# A two-helix minibinder against a CopG family transcriptional regulator

Target sequence: MTKAAKKQRLSVYLDPPVMKALSEYAARRDQSRSLVAEASIASFLSPDAAERQEAATTKRLDQLDRRMTRLERDLGIAVETLAVFVRFWLTTNPPLPEPAQAAARARAGERYDAFVAALGRRLVKGPKLRQEISEDVAELPTDD

Starting binder: SSSSGSSSSEEEVEMYEEGEEFMIFALSFLEEAQIKLIRAKYLLSQGRISPEEGERRLREIREGVRRLAEALMAMIQ

Here is the predicted structure of the unmutated complex.
């Protein structure tokens, strides 16, 4: 008795883009188009194909939920951090007498440009700002 | 501010008020973005929106935050 039945022929017509993709895939792997087609059909019809699709969909939903949760947390930290900074800034920067205003505005402009440049370098090169803010927020005093 | 020397105090108060108004806008904008994310996450968990719609909402929120960042950078010109 034989271990396997003799292979049977199937003839199909495929859209040109599908035929091209099949042929290119087979050529890259040094496999016949028939072999690739049979493996593809077997995979699609396998008893666990629906389970694999369901698992992939569940993974995508989980990944999306995780991304949303992280952005939600980062935005909350950003709001709290900005509010603390605004309170600090308003407390420590009272209006200046008029004779000092022109020099202070010129100086503030220079310092502001430097701040923006430093922030840009940090967001591109360094550790993620969100990670550092999370650590700092956990240690901020609440009774000040 | 005091009642004597009012002209210089008025200009300084106007300058701080404009900066404060922008910061209030920025805080409100970020809080609204957070609320939108919380709502979208809830609806997605309940199956009331598709993953595709969830991704669209996430992208929209990120674009809004990017525009706020651009507005902040434009103020330094």

The site on this CopG family regulator is mostly helical. Binder helix 1 starts out along a largely nonpolar target stripe, from L64 and M68 through V79 and L82 to W89, with binder K41 pairing with target E72. Binder helix 2 meets target R60, L61 and R67 at one end and target Y112 and V116 at the other.

All structures are predicted, and every effect is a computed rating of the interface, not a measurement. Each trial makes replacements in the binder and is compared with the parent, the best design so far.

## Along the target stripe

Trial 1, E21M/A33L/Q34K, is predicted to be helpful and becomes the parent. Binder Q34 only grazes target E72, L75 and G76, whereas K34 rests against L75 and G76, plausibly using the hydrocarbon part of its side chain. Binder L33 stays at the fringe of target L75, and position 21 has no stable contact before or after. Binder M23 also trades target L82 for F85. Position 34 changes most visibly, but the credit belongs to the set.

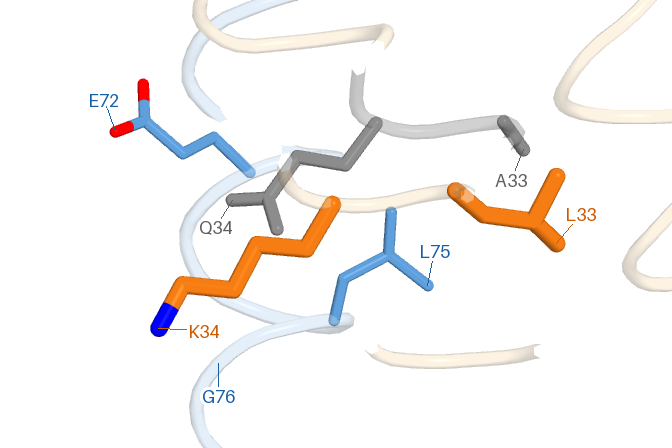
Q34K and A33L beside target E72, L75 and G76, with old side chains in gray, new ones in orange and target residues in blue. The close-ups each come from a single predicted structure, whose polar contacts are dashed; some don't hold up in repeat predictions, and the text doesn't count them.

Trial 2, K34S/L44K/P51S, gives a predicted loss and is dropped. The variant has no reliable placement, so its contacts cannot be read. In the parent, binder K34 covers target L75 and G76, L44 sits among target L61, L64 and M68, and P51 meets target R60 and L61. The serines offer less nonpolar surface and the lysine would bring charge into a greasy patch; any of these could be responsible.

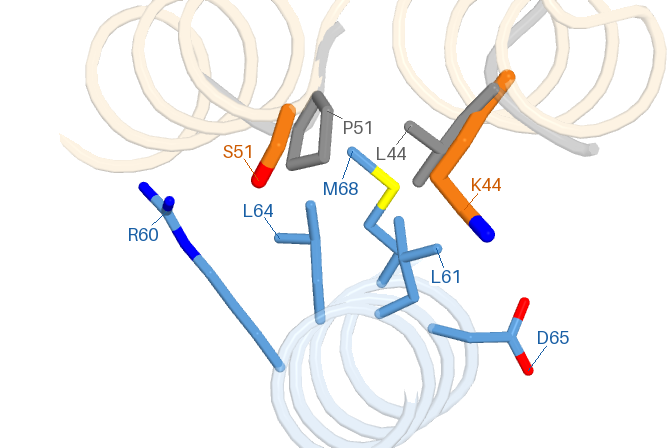
L44K and P51S, with the variant laid onto the parent's pose, near target R60, L61, L64, D65 and M68.

In trial 3, L58F/E63S/M73L is predicted to be harmless but no better, so the parent stays. Binder L58 touches target R67 and M68, and the larger F58 adds L64 and L71. Position 63 remains without a stable partner, and position 73 loses a glancing contact with target Y112. The pose shifts and binder I76 also leaves Y112, which may offset the ring's wider reach.

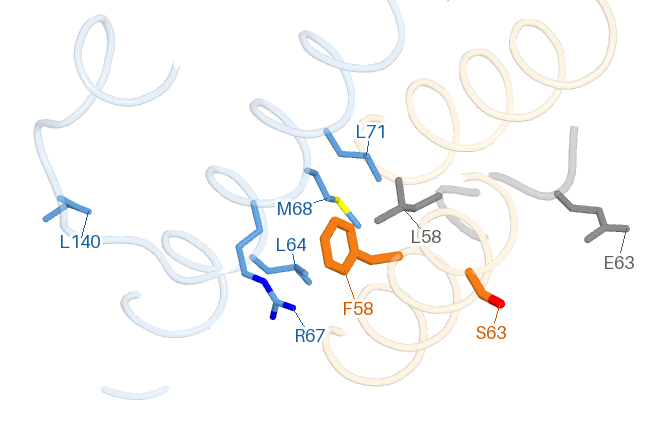
L58F and E63S with target L64, R67, M68, L71 and L140.

## Contacts of binder helix 1

A predicted gain follows E17M/R67A in trial 4, and both replacements are kept. Neither old side chain has a lasting target contact. In a shifted pose, binder M17 lies against target A104 and R105, and binder A67 against target R122 and L123. Binder V13 gains target L96, A100 and A104. Methionine supplies a flexible nonpolar surface, while removing the binder's arginine may ease the approach to target R122.

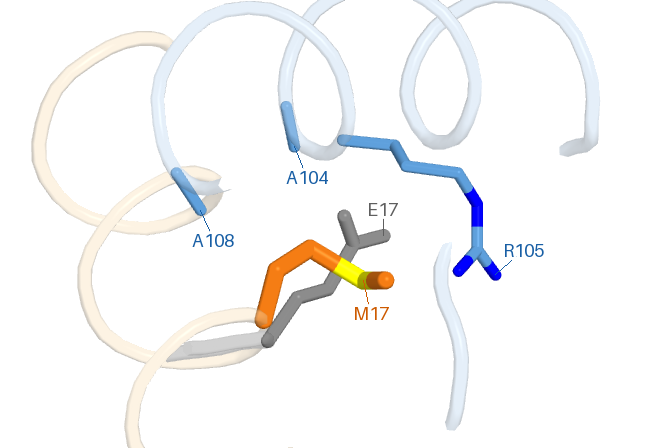
E17M, with the old binder laid onto the new pose, beside target A104, R105 and A108.

Trial 5, E20W/L30F/K41R, is predicted to be harmful and is discarded. Binder W20 adds target W89 to the L90 contact that glutamate makes, and F30 presses on target L75 and L82, which leucine only brushes. Binder R41 keeps lysine's links to target M68, T69 and E72 and adds a salt bridge to D65. Although binder M17 loses target R105, these mostly richer contacts do not explain the result.

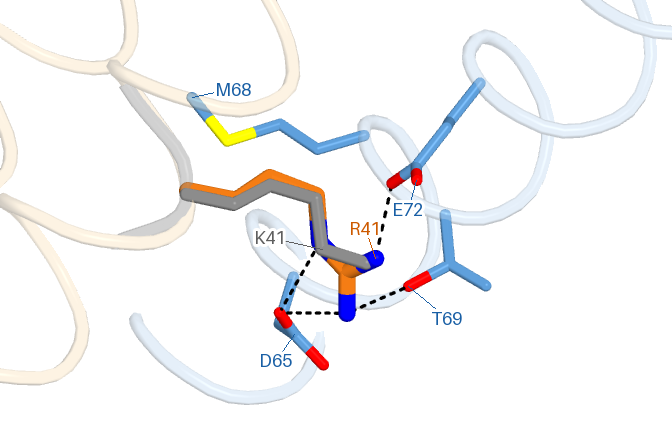
K41R, with the old binder laid onto the new pose, among target D65, M68, T69 and E72.

## The ends of binder helix 2

P51I/A71T, trial 6, brings a predicted gain and is carried forward. Binder I51 meets the same target residues as proline, R60 and L61. Binder T71 retains alanine's contacts with target F115 and L119, adds A118 and forms a hydrogen bond to R122. Threonine's methyl and hydroxyl seem suited to this border between nonpolar and charged surface, though its effect is not separated from that of I51.

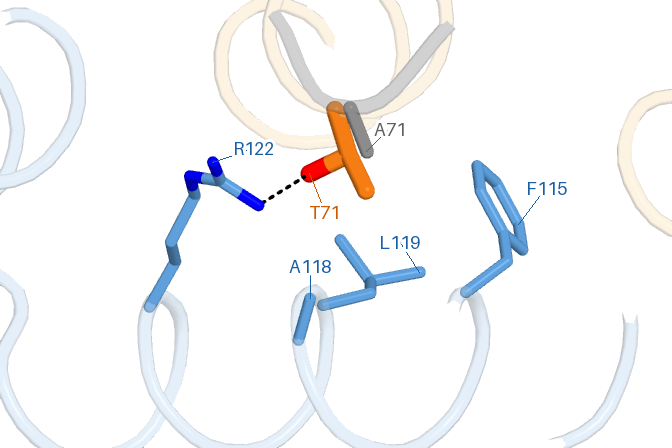
A71T beside target F115, A118, L119 and R122.

For trial 7, I51P/T71A/M75R, the prediction is a loss, and the parent stands. Binder P51 still meets target R60 and L61, but A71 holds only target F115. Binder M75 lies against target R111 and F115, with a backbone hydrogen bond to R111; R75 has no stable contact. Repulsion from R111 is plausible, but undoing the previous trial's replacements could also account for the loss.

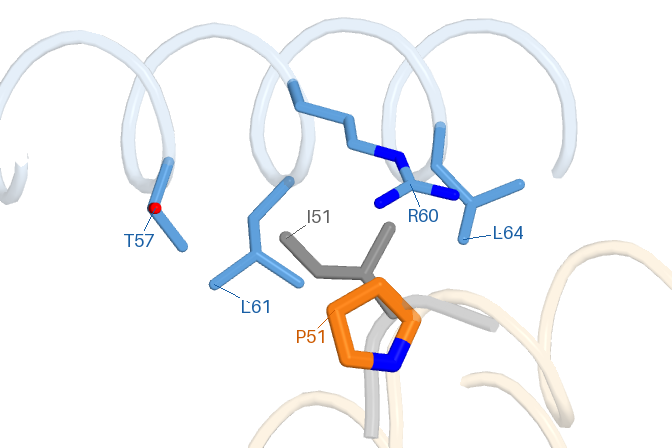
I51P near target T57, R60, L61 and L64.

## Near target A104 and L71

Trial 8 makes E14I/E18T/L37V, which is predicted to be helpful and becomes the parent. Binder I14 exchanges a salt bridge with target R107 for packing against A104 and R107. Binder T18 keeps contact with target R111 without glutamate's salt bridge, and V37 retains leucine's target partners M68, L71 and E72. Elsewhere, binder F22 gains target R111 and binder E70 pairs with target R122. The inference is that target arginines can serve as packing surfaces and need not all face acids.

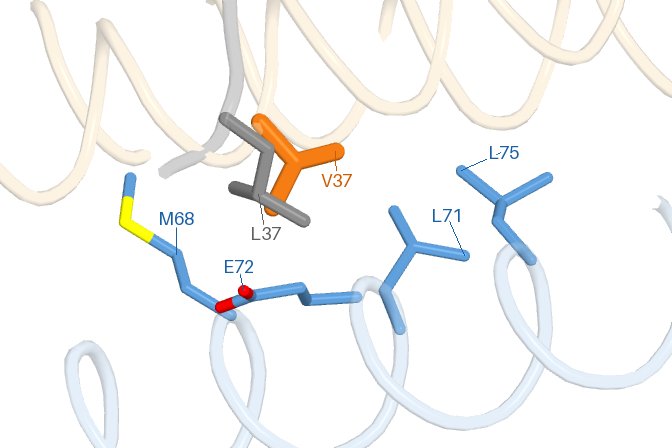
L37V against target M68, L71, E72 and L75.

With V13A/V65R, trial 9 yields a predicted gain, and the pair is adopted. Binder A13 keeps target L96 but gives up valine's contact with A104. Binder V65 skims target L75, and R65 is only lightly in touch with L71, D74 and L75. Binder L33 and R62 gain target L75 and L71 respectively, while binder E31 loses target V79. The replaced residues explain little, so the benefit may be indirect.

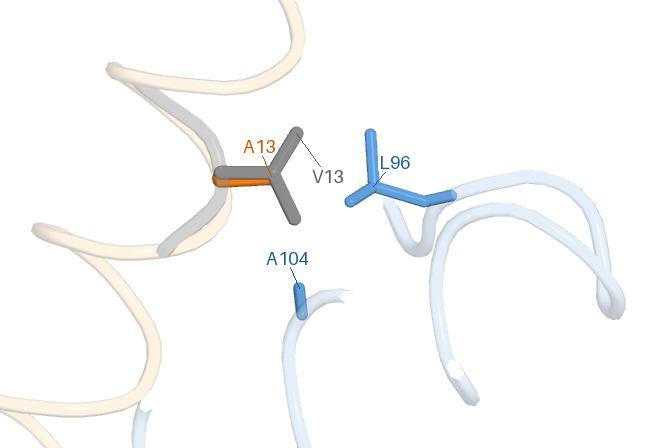
V13A beside target L96 and A104.

## Around target R67 and E72

Trial 10, L58I/E63T/E70Q, is predicted to be neutral and is not kept. Binder I58 holds target M68 and L71 but loses R67, and T63 comes just within reach of target G126, where glutamate has no partner. Binder Q70 still lies against target R122 without the salt bridge, suggesting that this charge pair is dispensable.

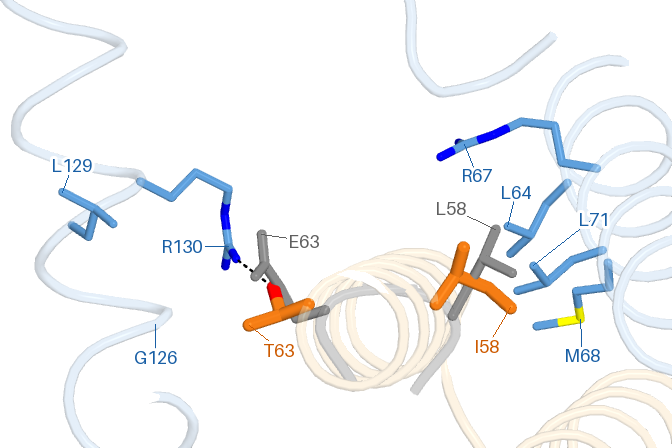
L58I and E63T with target L64, R67, M68, L71, G126, L129 and R130.

I24V/L58Y/A67M is predicted to be harmful in trial 11, leaving the parent in place. Binder position 24 stays at the edge of target V86, and Y58 has leucine's target partners R67, M68 and L71. Binder M67 adds target L129 to alanine's R122 and L123. The contacts reveal no clear cause. Since phenylalanine is tolerated at 58 in trial 3, ring size alone is a weak explanation.

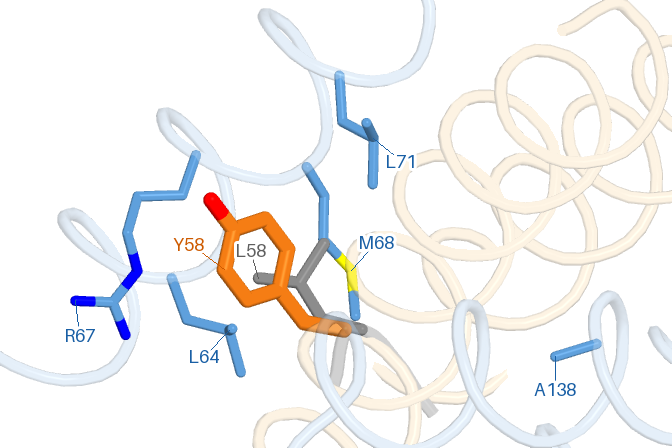
L58Y among target L64, R67, M68, L71 and A138.

No real change is predicted for trial 12, M17I/E55R/E60N, and it is set aside. Binder I17 keeps target A104 and R105 and exchanges Q101 for A108. Binder R55 still touches target L64, but puts positive charge near target R60 and R67, where glutamate forms salt bridges; binder E52 also loses its bridge to R60. Binder N60 gains a hydrogen bond to target E132, where glutamate has no contact. Either the effects cancel or these salt bridges matter little.

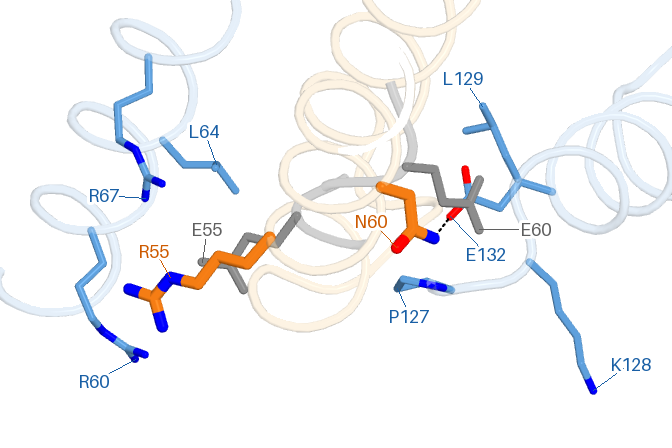
E60N and E55R with target R60, L64, R67, P127, K128, L129 and E132.

Trial 13, K34R/G54A, is predicted to be harmless, with no gain to displace the parent. Binder R34 keeps target L75, gives up G76 and forms a salt bridge with E72. Binder G54 grazes target L64 and M68, and A54 only L64. Either long basic side chain appears to fit at 34, with no evident reward for the extra charge pair.

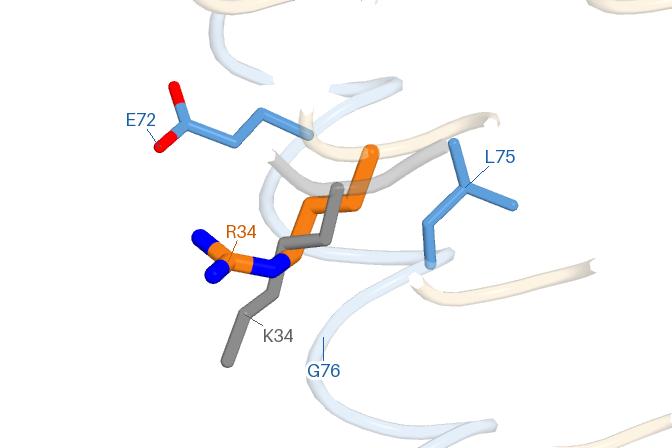
K34R beside target E72, L75 and G76.

The prediction is essentially unchanged by F22M/L58E in trial 14, so neither is retained. Binder F22 spans target R111, Y112 and F115, while M22 reaches only F115. Binder E58 leaves target M68 and L71, meets L64 and forms a salt bridge with R67. Position 58 seems able to use either the nonpolar patch or the charge beside it.

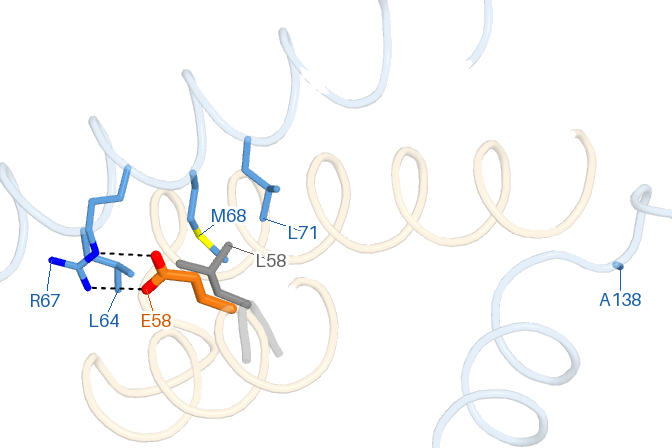
L58E among target L64, R67, M68, L71 and A138.

## The aromatic patches and the rim

Trial 15, Y16A/F25I/R57M, produces a predicted loss and is dropped. Binder Y16 lies against target W89 and N93, whereas alanine hardly reaches W89. Binder I25 keeps target Y112 and F115 but loses phenylalanine's contact with L119, and M57 loses arginine's faint contact with target E139. Binder M21 also leaves target G109. Reduced coverage after removing two rings is a likely cause, though neither is tested alone.

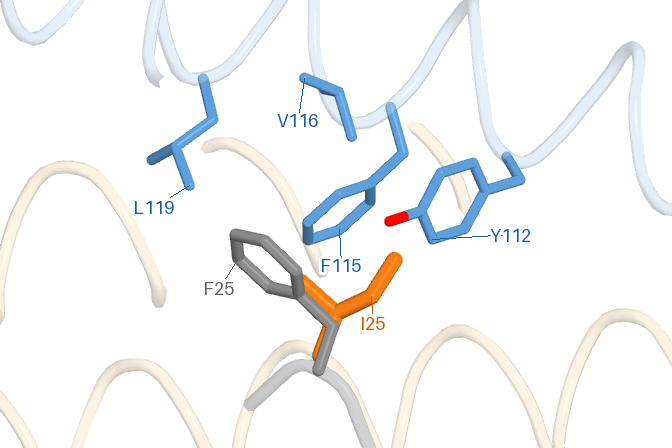
F25I against target Y112, F115, V116 and L119.

L58M/G64S/R65I is predicted to be neutral in trial 16, and the parent remains. Binder M58 keeps target M68 and L71 but not R67, and position 64 stays marginal to target L123. Binder I65 settles on target L75, which arginine only skims, while binder L33 and R62 lose target L75 and L71. Contacts seem to be redistributed, and arginine does not appear essential at 65.

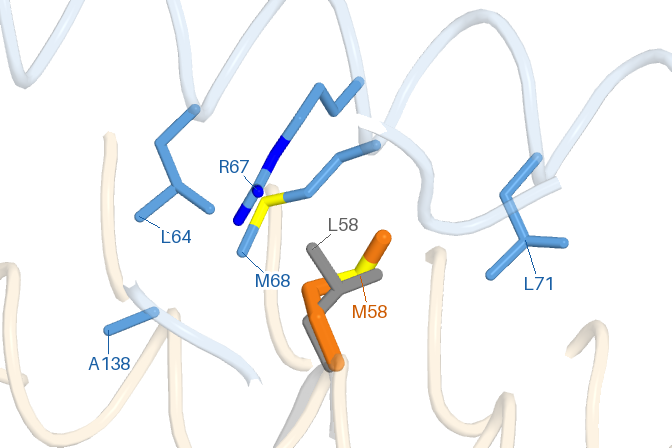
L58M among target L64, R67, M68, L71 and A138.

Trial 17, G19T/K36R, makes little predicted difference and is not adopted. Neither old residue has a stable target contact. Binder T19 now meets target W89, and R36 lies against target L129 and I133. These additions may be too peripheral to count.

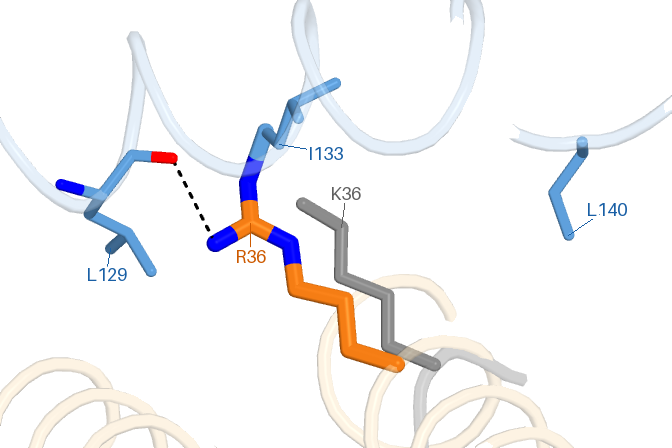
K36R near target L129, I133 and L140.

## What this target wants

The best design comes from trial 9 and shows a large predicted gain over the start, with a confidently modelled interface. It carries V13A/E14I/E17M/E18T/E21M/A33L/Q34K/L37V/P51I/V65R/R67A/A71T.

Final binder: SSSSGSSSSEEEAIMYMTGEMFMIFALSFLEELKIKVIRAKYLLSQGRISIEEGERRLREIREGRRALAETLMAMIQ

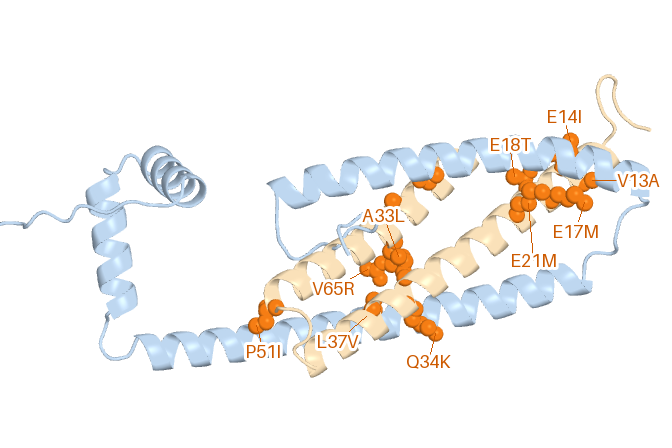
The whole final complex, with the target in pale blue, the binder in pale orange and side chains that differ from the start as orange spheres.

The predictions favor broad nonpolar coverage, although replacements come in groups and single preferences remain inferences. Along the target stripe from L61 to W89, binder M23, L27, V37 and L44 supply aliphatic surface. A long basic residue at binder 34 covers target L75, and binder K41 links target T69 and E72.

Against target A104 to Y112, the favored design has uncharged residues in place of glutamates: isoleucine at binder 14, methionine at 17 and 21, and threonine at 18. Isoleucine also appears acceptable at 17. The predictions favor keeping rings at binder 16, beside target W89, and at binder 25, on target Y112, F115 and L119. Near target F115 and R122 they favor a small residue at binder 67, threonine at 71 and methionine at 75. Binder 58 is permissive, with phenylalanine, isoleucine, methionine and glutamate all appearing in neutral trials.

The changes to avoid, on these predictions, are sets that put charge at binder 44 or 75 while trimming other contacts, or that shrink the rings at 16 and 25 together. Extra bulk, rim contacts and salt bridges bring no dependable predicted gain.